# Substitutions in a minibinder for an integron gene cassette protein

The target is a bacterial integron gene cassette protein.

Target sequence: MRHLGKLRHTMSPKQDRYVLRLAWYDEEQWQLLCALVPDRGELDDTYEQWQQSARQAVREIESSGRKVERVSVNVLAMSEWCRERRVPLTGSARAEYVAQLTHGPRSGGA

Starting minibinder: NLSPELREKIELARRMLKEKGKSYVKKNIDKFIEELKEKLGADDEEVKIIMRELFAEIKIAISVEPQ

A model of the two together, with the target as the first chain:
């Protein structure tokens, strides 16, 4: 118990305010993503490689004591969200979409 | 839409990520966020934006709870 007590850590209130999210694609959505993005070279070569990399990222982050929310992505909806904002479907835009999705990006609208 | 100062912070954060390695940053995500704040002077909004710019490499987006 004393060793576990030394290993116990408490996150500060400021750190708890950050919610960590990861875009989660099934194979059909990942194939659509690859077809639509302007930055295809930044993506893994195959769905299997992406899947392995994403699972590893979740394991690594959660080993730090954080929880990661896997956010299922509908790629056509994300693409439309970007179009409405007149931004390309780049990594930064995809991250922004994922970060806002659990807040309901618009009440009553898509 | 990004200020020149924020663009510089993003570039410095990319270098920090390259120097430390993706795995180290993911295993130490809270420490990395604190380094963005302490070494780059990033506030919560800037941290959110910086992490979005690193998303392709570390696959994580963040949000900050509303006040």
């Amino acid at each position: 118990m004393r060793h576990l007590g030394k290993l116990r850590h408490t996150m500060s209130p400021k750190q708890d305010r950050y919610v960590l999210r990861l875009a989660w694609y099934d194979e059909e959505q990942w194939q659509l993503l690859c077809a639509l993005v302007p930055d295809r070279g930044e993506l893994d070569d195959t769905y299997e490689q992406w899947q392995q990399s994403a699972r590893q990222a979740v394991r690594e982050i959660e080993s730090s004591g954080r929880k990661v929310e896997r956010v299922s992505v509908n790629v056509l909806a994300m693409s439309e969200w970007c179009r409405e904002r007149r931004v390309p479907l780049t990594g930064s835009a995809r991250a922004e979409y994922v970060a806002q999705l659990t807040h309901g990006p618009r009440s009553g609208g898509a | 839409n990004l200020s020149p100062e924020l663009r510089e912070k993003i570039e410095l954060a990319r270098r920090m990520l390259k120097e430390k390695g993706k795995s180290y940053v993911k295993k130490n995500i809270d420490k990395f966020i604190e380094e963005l704040k302490e070494k780059l002077g990033a506030d919560d909004e800037e941290v959110k934006i910086i992490m979005r710019e690193l998303f392709a490499e570390i696959k994580i987006a963040i949000s900050v709870e509303p006040q």

Every structure and effect on binding described here is a model's prediction, and none has been measured.

1. Asp30→Met with Arg52→Tyr is predicted to be very harmful. In the starting binder, Asp30 forms a salt bridge with the target's Arg66 and touches its Gln15, while Arg52 lies against the target's Ala95 and Glu96. Both charges are removed, and the model finds no convincing placement for the binder, so the blame cannot be divided. The starting design remains the parent, the one that new substitutions are made on.

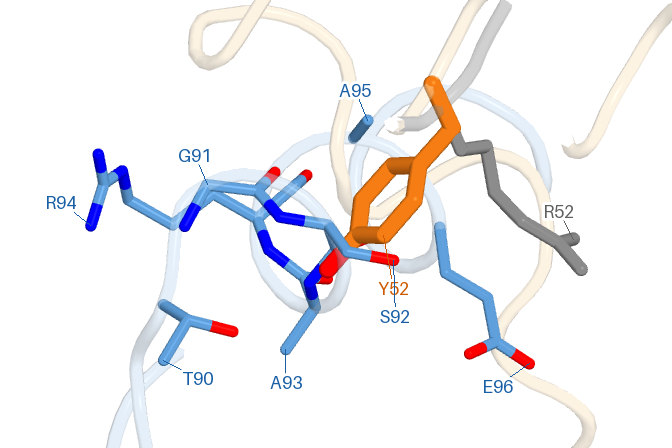
Arg52→Tyr near the target's Ser92, Ala95 and Glu96, with the variant laid onto the parent's pose; the old side chain is gray, the new one orange and target residues blue. Here and below, any dashes link polar atoms that lie close in one sampled model; a bond that most other predictions lack is treated as absent in the text.

2. Ala56→Thr and Gln67→Leu leave computed binding about level. Ala56 only grazes the target's Glu42, and threonine adds just a faint touch on its Gly91. At the binder's tip, Leu67 gives up the contact glutamine had with the target's Arg17. Neither position seems to bear much load here, and the parent is kept.

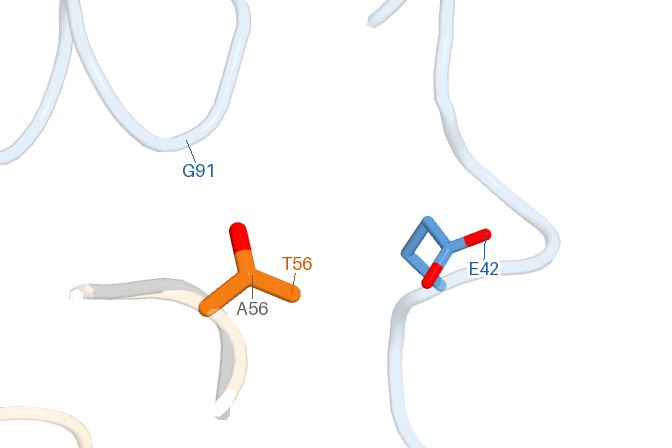
Ala56→Thr beside the target's Glu42 and Gly91.

3. With Ala61→Ser and Ile62→Val, computed binding goes down. Both sit in the binder's strand, which pairs with a target strand through backbone hydrogen bonds. Position 61 switches partners from the target's Arg21 to Ala23, and the serine also hydrogen-bonds to its Gly91 and Arg94. Val62 meets the target's Leu22 instead of Tyr18 and Leu20. As the binder shifts, its Phe55 leaves the target's Gly91 and Ala95, and its Lys59 loses a salt bridge to the target's Asp44. The new bonds apparently do not cover the losses.

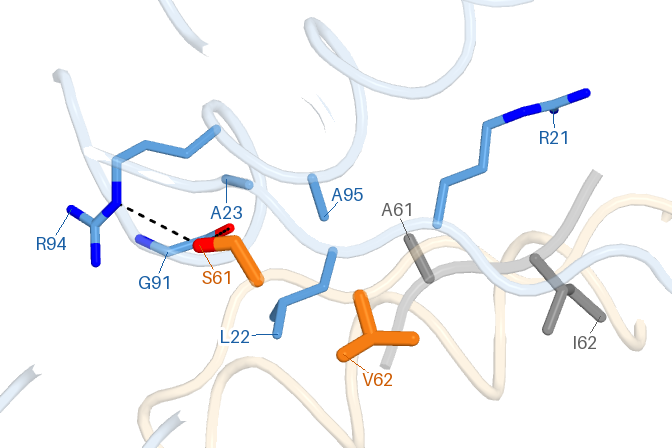
Ala61→Ser and Ile62→Val by the target's Arg21, Leu22, Ala23 and Arg94, with the old binder laid onto the new pose.

4. The design carrying Ala61→Leu and Gln67→Trp scores below the parent. Leu61 keeps the backbone bond to the target's Arg21 and reaches beyond Ala95 to Val98 and Ala99, but the binder's Phe55 comes off the target's Gly91. Trp67 finds no lasting partner. Bulk at position 61 may hinder the seating of nearby residues, though the tryptophan could also be responsible.

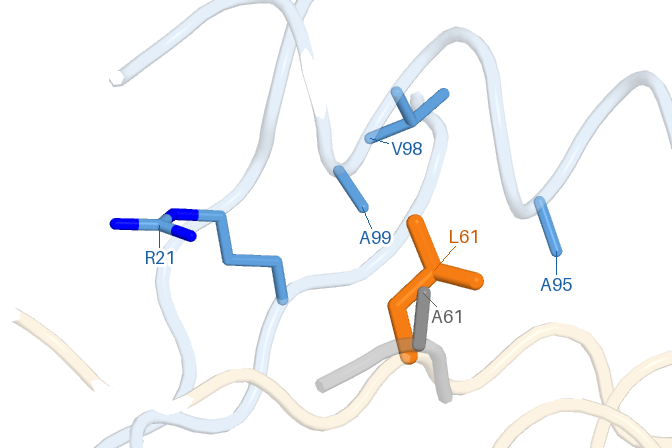
Ala61→Leu among the target's Arg21, Ala95, Val98 and Ala99.

5. Lys26→Tyr plus Ile29→Thr is predicted to be deleterious. Tyr26 covers the same target helix patch as lysine (Ala57, Glu60 and Ile61), without the salt bridge to Glu60. Ile29 sits just within reach of the target's Leu20 and Ile61, and threonine puts a smaller, more polar group by these greasy residues. The binder shifts, again losing the Phe55 packing and Lys59 salt bridge. This design alone cannot say which substitution is costly.

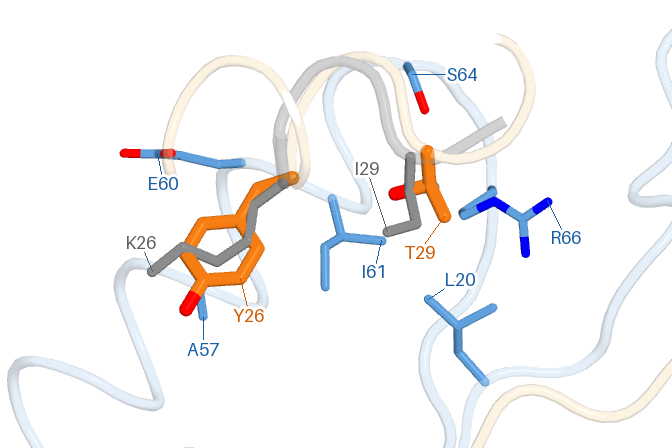
Lys26→Tyr and Ile29→Thr facing the target's Leu20, Ala57, Glu60 and Ile61.

6. Computed binding drops for Ile62→Thr with Ser63→Ala. Thr62 still touches the target's Leu20 but no longer its Tyr18. Ala63 retains the backbone bond to the target's Val19 while losing serine's hydrogen bond to Arg21 and its contact with Ala99. The strand stays paired, but its side chains probably grip less well.

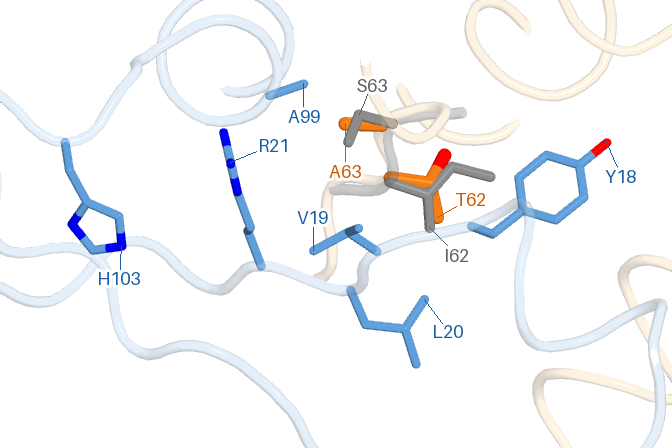
Ile62→Thr and Ser63→Ala along the target's Tyr18, Val19, Leu20 and Arg21.

7. Lys59→Met together with Ile62→Leu scores far below the parent. In the loop before the binder's strand, Lys59 lies against the target's Leu22 and Ala54, hydrogen-bonds to its Ser53 and pairs with its Asp44. Methionine can supply the packing but not the charge. Leucine at 62 stays hydrophobic but lacks the β-branching that suits strands. Either could matter, and no reliable pose emerges to tell them apart.

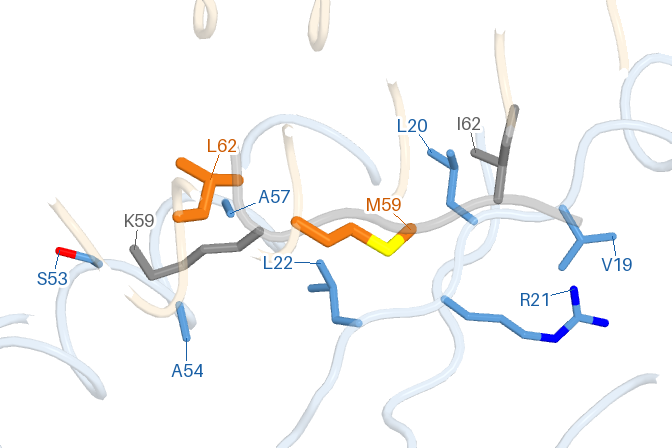
Lys59→Met and Ile62→Leu near the target's Leu20, Leu22, Ser53 and Ala54.

8. Combining Asp30→Tyr and Ile62→Val is predicted to be strongly deleterious. Tyr30 hydrogen-bonds to the backbone of the target's Tyr18 and leans on its Leu20 and Arg66, but the salt bridge is gone. The shorter Val62 holds the target's Tyr18 and lets go of Leu20. The binder's Lys26 also slips off the target's Glu60 and Ile61, suggesting that the disturbance spreads to the neighboring helix.

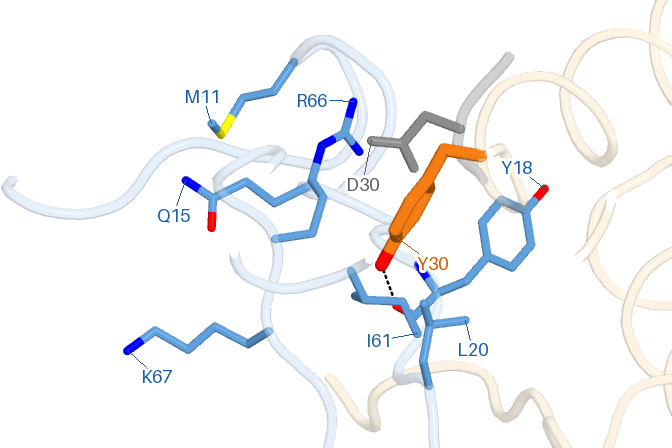
Asp30→Tyr near the target's Gln15, Tyr18, Leu20 and Arg66.

9. Ala56→Pro and Val64→Ile send computed binding down. Ile64 rests on the target's Tyr18 just as valine does, and Pro56 has no consistent contact. The binder moves, however, separating its Glu53 from the target's Ser92 and its Phe55 from Gly91 and Ala95. Proline cannot donate a backbone hydrogen bond, so it may distort the helix carrying those binder residues.

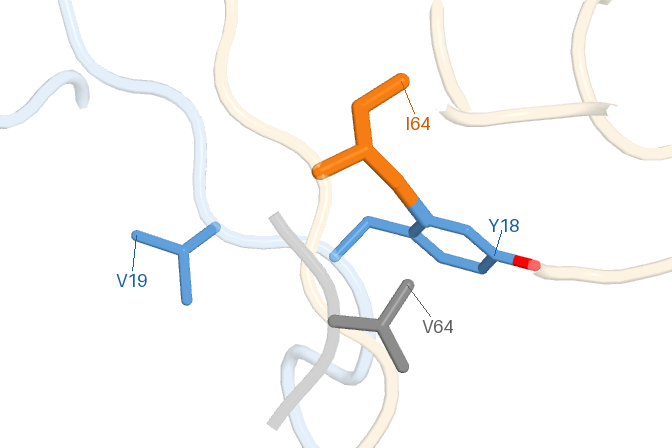
Val64→Ile beside the target's Tyr18 and Val19, with the old binder laid onto the new pose.

10. The pair Ile29→Thr and Lys37→Gln is predicted to be harmful. Gln37 preserves lysine's hydrogen bond to the target's Tyr18 but not its packing against that residue. Thr29 again only brushes the target's Leu20 and Ile61. The binder shifts much as in design 5, with the same losses at Phe55 and Lys59, which casts suspicion on the shared threonine without proving it responsible.

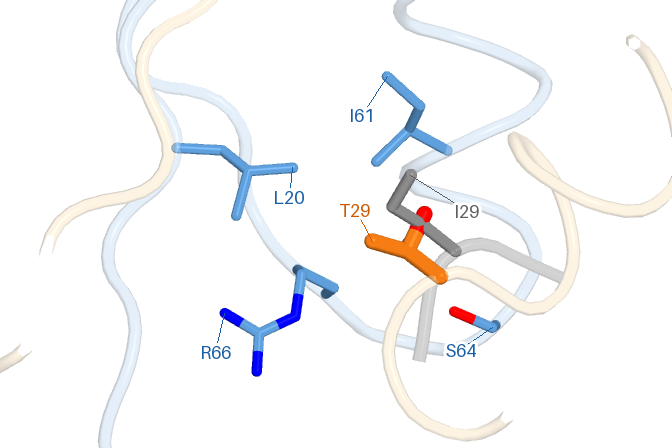
Ile29→Thr near the target's Leu20, Ile61, Ser64 and Arg66.

11. With Glu65→Trp and Pro66→Leu, the design scores below the parent. Trp65 spreads over the target's Val19, Arg21 and Ala99, and Leu66 reaches its Tyr18. But the backbone bond between position 65 and the target's Arg17 disappears. Extra hydrophobic contact seems a poor exchange for pairing at this end of the strand.

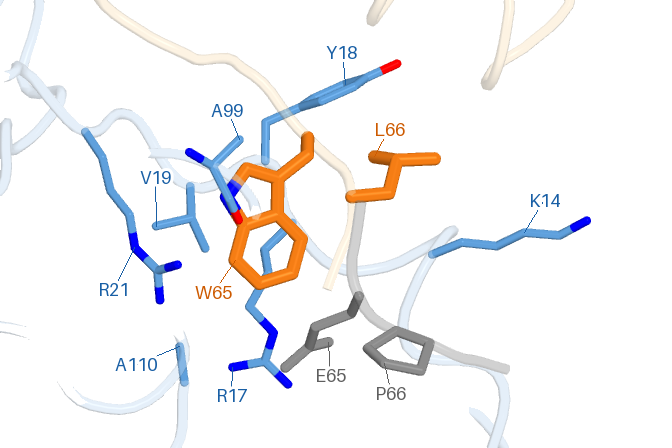
Glu65→Trp and Pro66→Leu by the target's Arg17, Tyr18, Val19 and Arg21, with the old binder laid onto the new pose.

12. Computed binding falls sharply with Asp30→Asn and Glu34→Phe. Asn30 still touches the target's Gln15 and Arg66 and adds a hydrogen bond to its Asp16, but cannot form a salt bridge. Phe34 replaces a hydrogen bond to the target's Gln15 with plain packing, and the binder shifts. Every replacement of Asp30 so far accompanies a large drop, even this near match in shape. That points to the charge, although each came with another substitution.

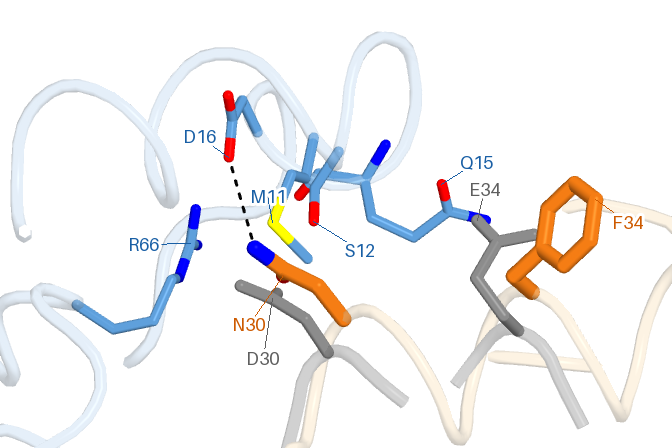
Asp30→Asn and Glu34→Phe next to the target's Gln15, Asp16 and Arg66.

13. Lys27→Arg with Ile60→Leu is predicted to be helpful. Lys27 merely lies against the target's Glu60, whereas arginine adds a salt bridge. In the binder's loop, Leu60 has no stable contact where isoleucine touched the target's Leu20, Leu22 and Ile61, and Lys59 loses packing on the target's Ser53 and Ala54. The salt bridge is the visible gain, but it may not explain the result. This design becomes the parent, and both substitutions carry forward.

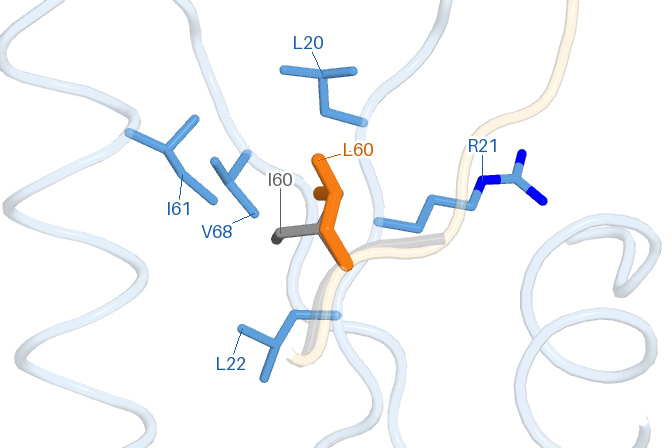
Ile60→Leu near the target's Leu20, Leu22 and Ile61.

14. Ala61→Leu and Ser63→Gly put the design far below its new parent. There, Ala61 and Ser63 rest on the target's Ala95 and Ala99. Leu61 instead lies among the target's Ala23, Tyr25, Gly91 and Arg94, and Gly63 leaves Ala99 uncovered. Both make backbone bonds to the target strand, so pairing alone is evidently not enough. Glycine may make the strand too flexible, and leucine may again be too bulky.

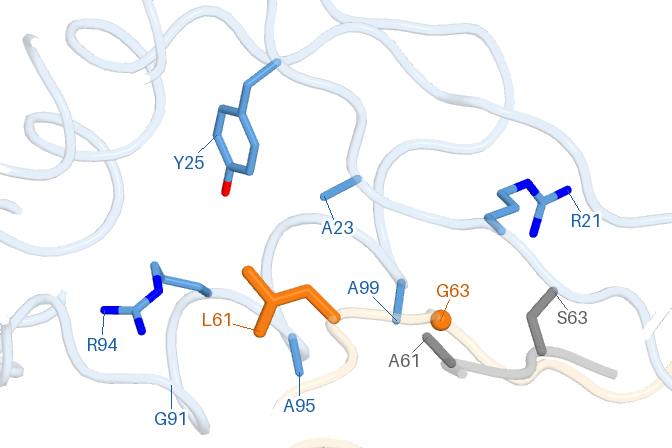
Ala61→Leu and Ser63→Gly by the target's Arg21, Ala23, Arg94 and Ala99, with the old binder laid onto the new pose.

15. Computed binding goes up with Lys26→Tyr and Arg52→Ala. Tyr26 lays its ring on the target's Ala57, Glu60 and Ile61, giving up lysine's salt bridge, while the binder's Arg27 still pairs with Glu60. Ala52 sits against the target's Ser92 instead of Ala95 and Glu96, and a small side chain may let the helix settle there. The binder's Leu60 now reaches the target's Leu22, and Lys59 packs against its Leu43 and Asp44. Since Tyr26 also appears in the weaker design 5, context or the accompanying substitution seems to matter. Both changes pass into the new parent.

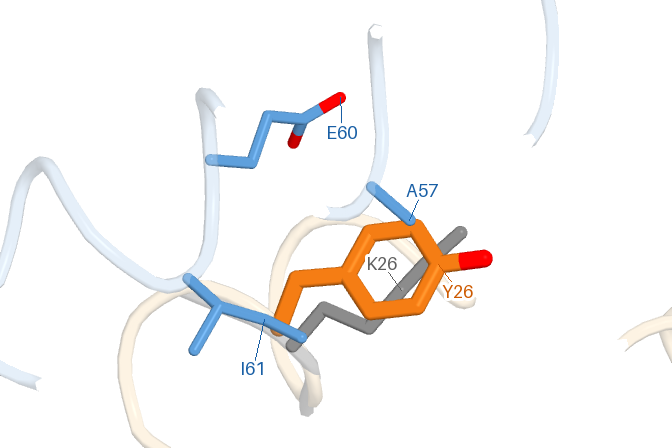
Lys26→Tyr against the target's Ala57, Glu60 and Ile61.

16. Glu53→Lys plus Ser63→Leu is predicted to be very harmful. Lys53 still touches the target's Ser92 but loses glutamate's hydrogen bond to it. Leu63 keeps serine's contacts: a backbone bond now made to the target's Arg21, and packing on Ala95 and Ala99. Elsewhere, the binder's Ala52 leaves Ser92 and its Arg27 loses the salt bridge. Charge reversal or crowding could be unseating the binder, though the contacts only partly account for so large a drop.

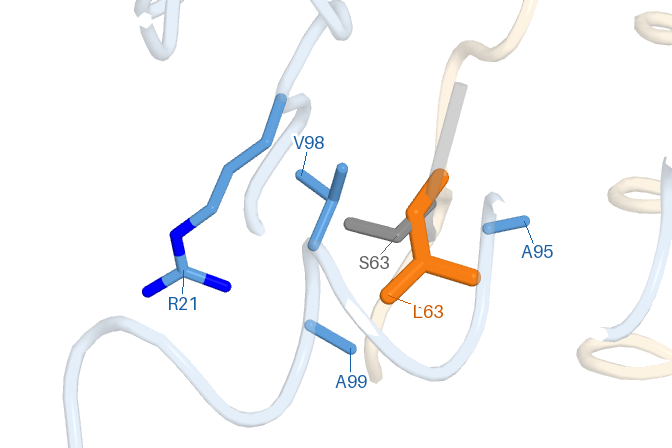
Ser63→Leu between the target's Arg21, Ala95, Val98 and Ala99.

17. Arg27→Lys and Glu65→Asp are predicted to be neutral together. Lys27 touches the target's Glu60 without a salt bridge. Asp65 keeps the backbone bond to the target's Val19 and trades contact with Ala99 for a salt bridge to Arg21. The changes may offset each other, or each may matter little. The parent stays.

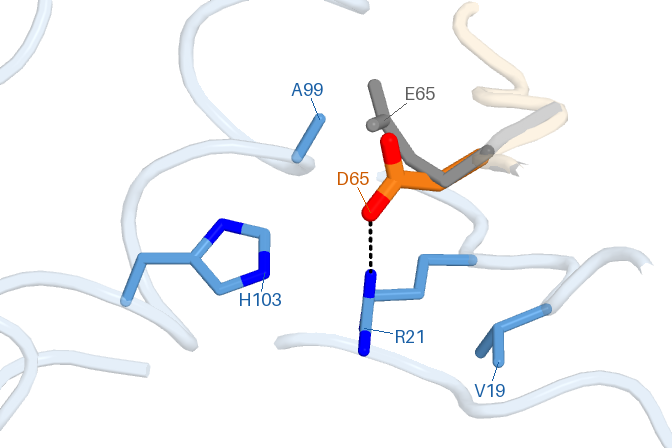
Glu65→Asp near the target's Val19, Arg21 and Ala99.

Design 15 is the best overall. It carries Lys26→Tyr, Lys27→Arg, Arg52→Ala and Ile60→Leu, and scores far above the start with a confidently modelled interface.

Final minibinder: NLSPELREKIELARRMLKEKGKSYVYRNIDKFIEELKEKLGADDEEVKIIMAELFAEIKLAISVEPQ

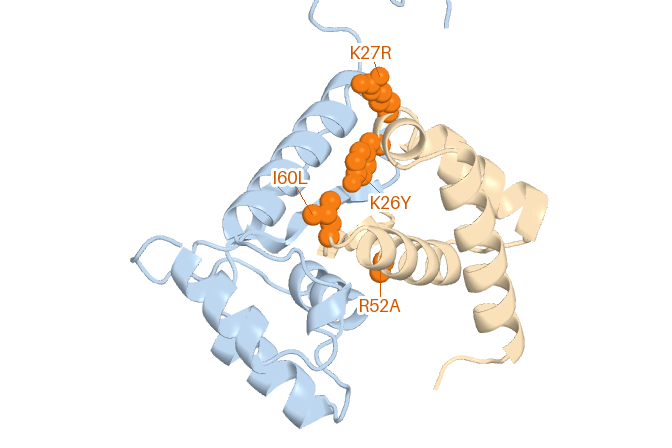
The final complex, with the target pale blue, the binder pale orange and side chains that differ from the start as orange spheres.

What does this target want? The predictions favor a binder strand paired with the target's Arg17 to Ala23. In the final design, binder residues 61, 63, 65 and 67 bond to the backbones of the target's Ala23, Arg21, Val19 and Arg17, two residues along from the starting alignment. Weaker designs shift similarly, so the alignment alone is no guarantee. The favored strand has small Ala61 and Ser63 facing the target helix around Ala95, hydrophobic Ile62 on the target's Leu22, Val64 on its Tyr18 and Leu20, and an acidic residue at 65. Just before it, Leu60 also covers Leu22, and Lys59 lies along the target's Glu42 to Asp44.

Around the strand, the predictions favor complementary charges: binder Asp30 with target Arg66, binder Asp44 with target Arg17, and a basic residue at 27 beside target Glu60. The binder's Ile33, Lys37 and Val47 surround the target's Tyr18, and Tyr26 covers its Ala57 and Ile61. At the target's Ser92, the preferred arrangement is a small residue at 52 and a hydrogen-bonding glutamate at 53.

The predictions disfavor removing charge at binder positions 30 or 59, reversing it at 53, replacing Ala61, Ile62 or Ser63, and introducing threonine at 29, proline at 56 or tryptophan at 65. Because substitutions come in pairs, these preferences are inferences, best supported where several designs agree, as at positions 30 and 61 to 63.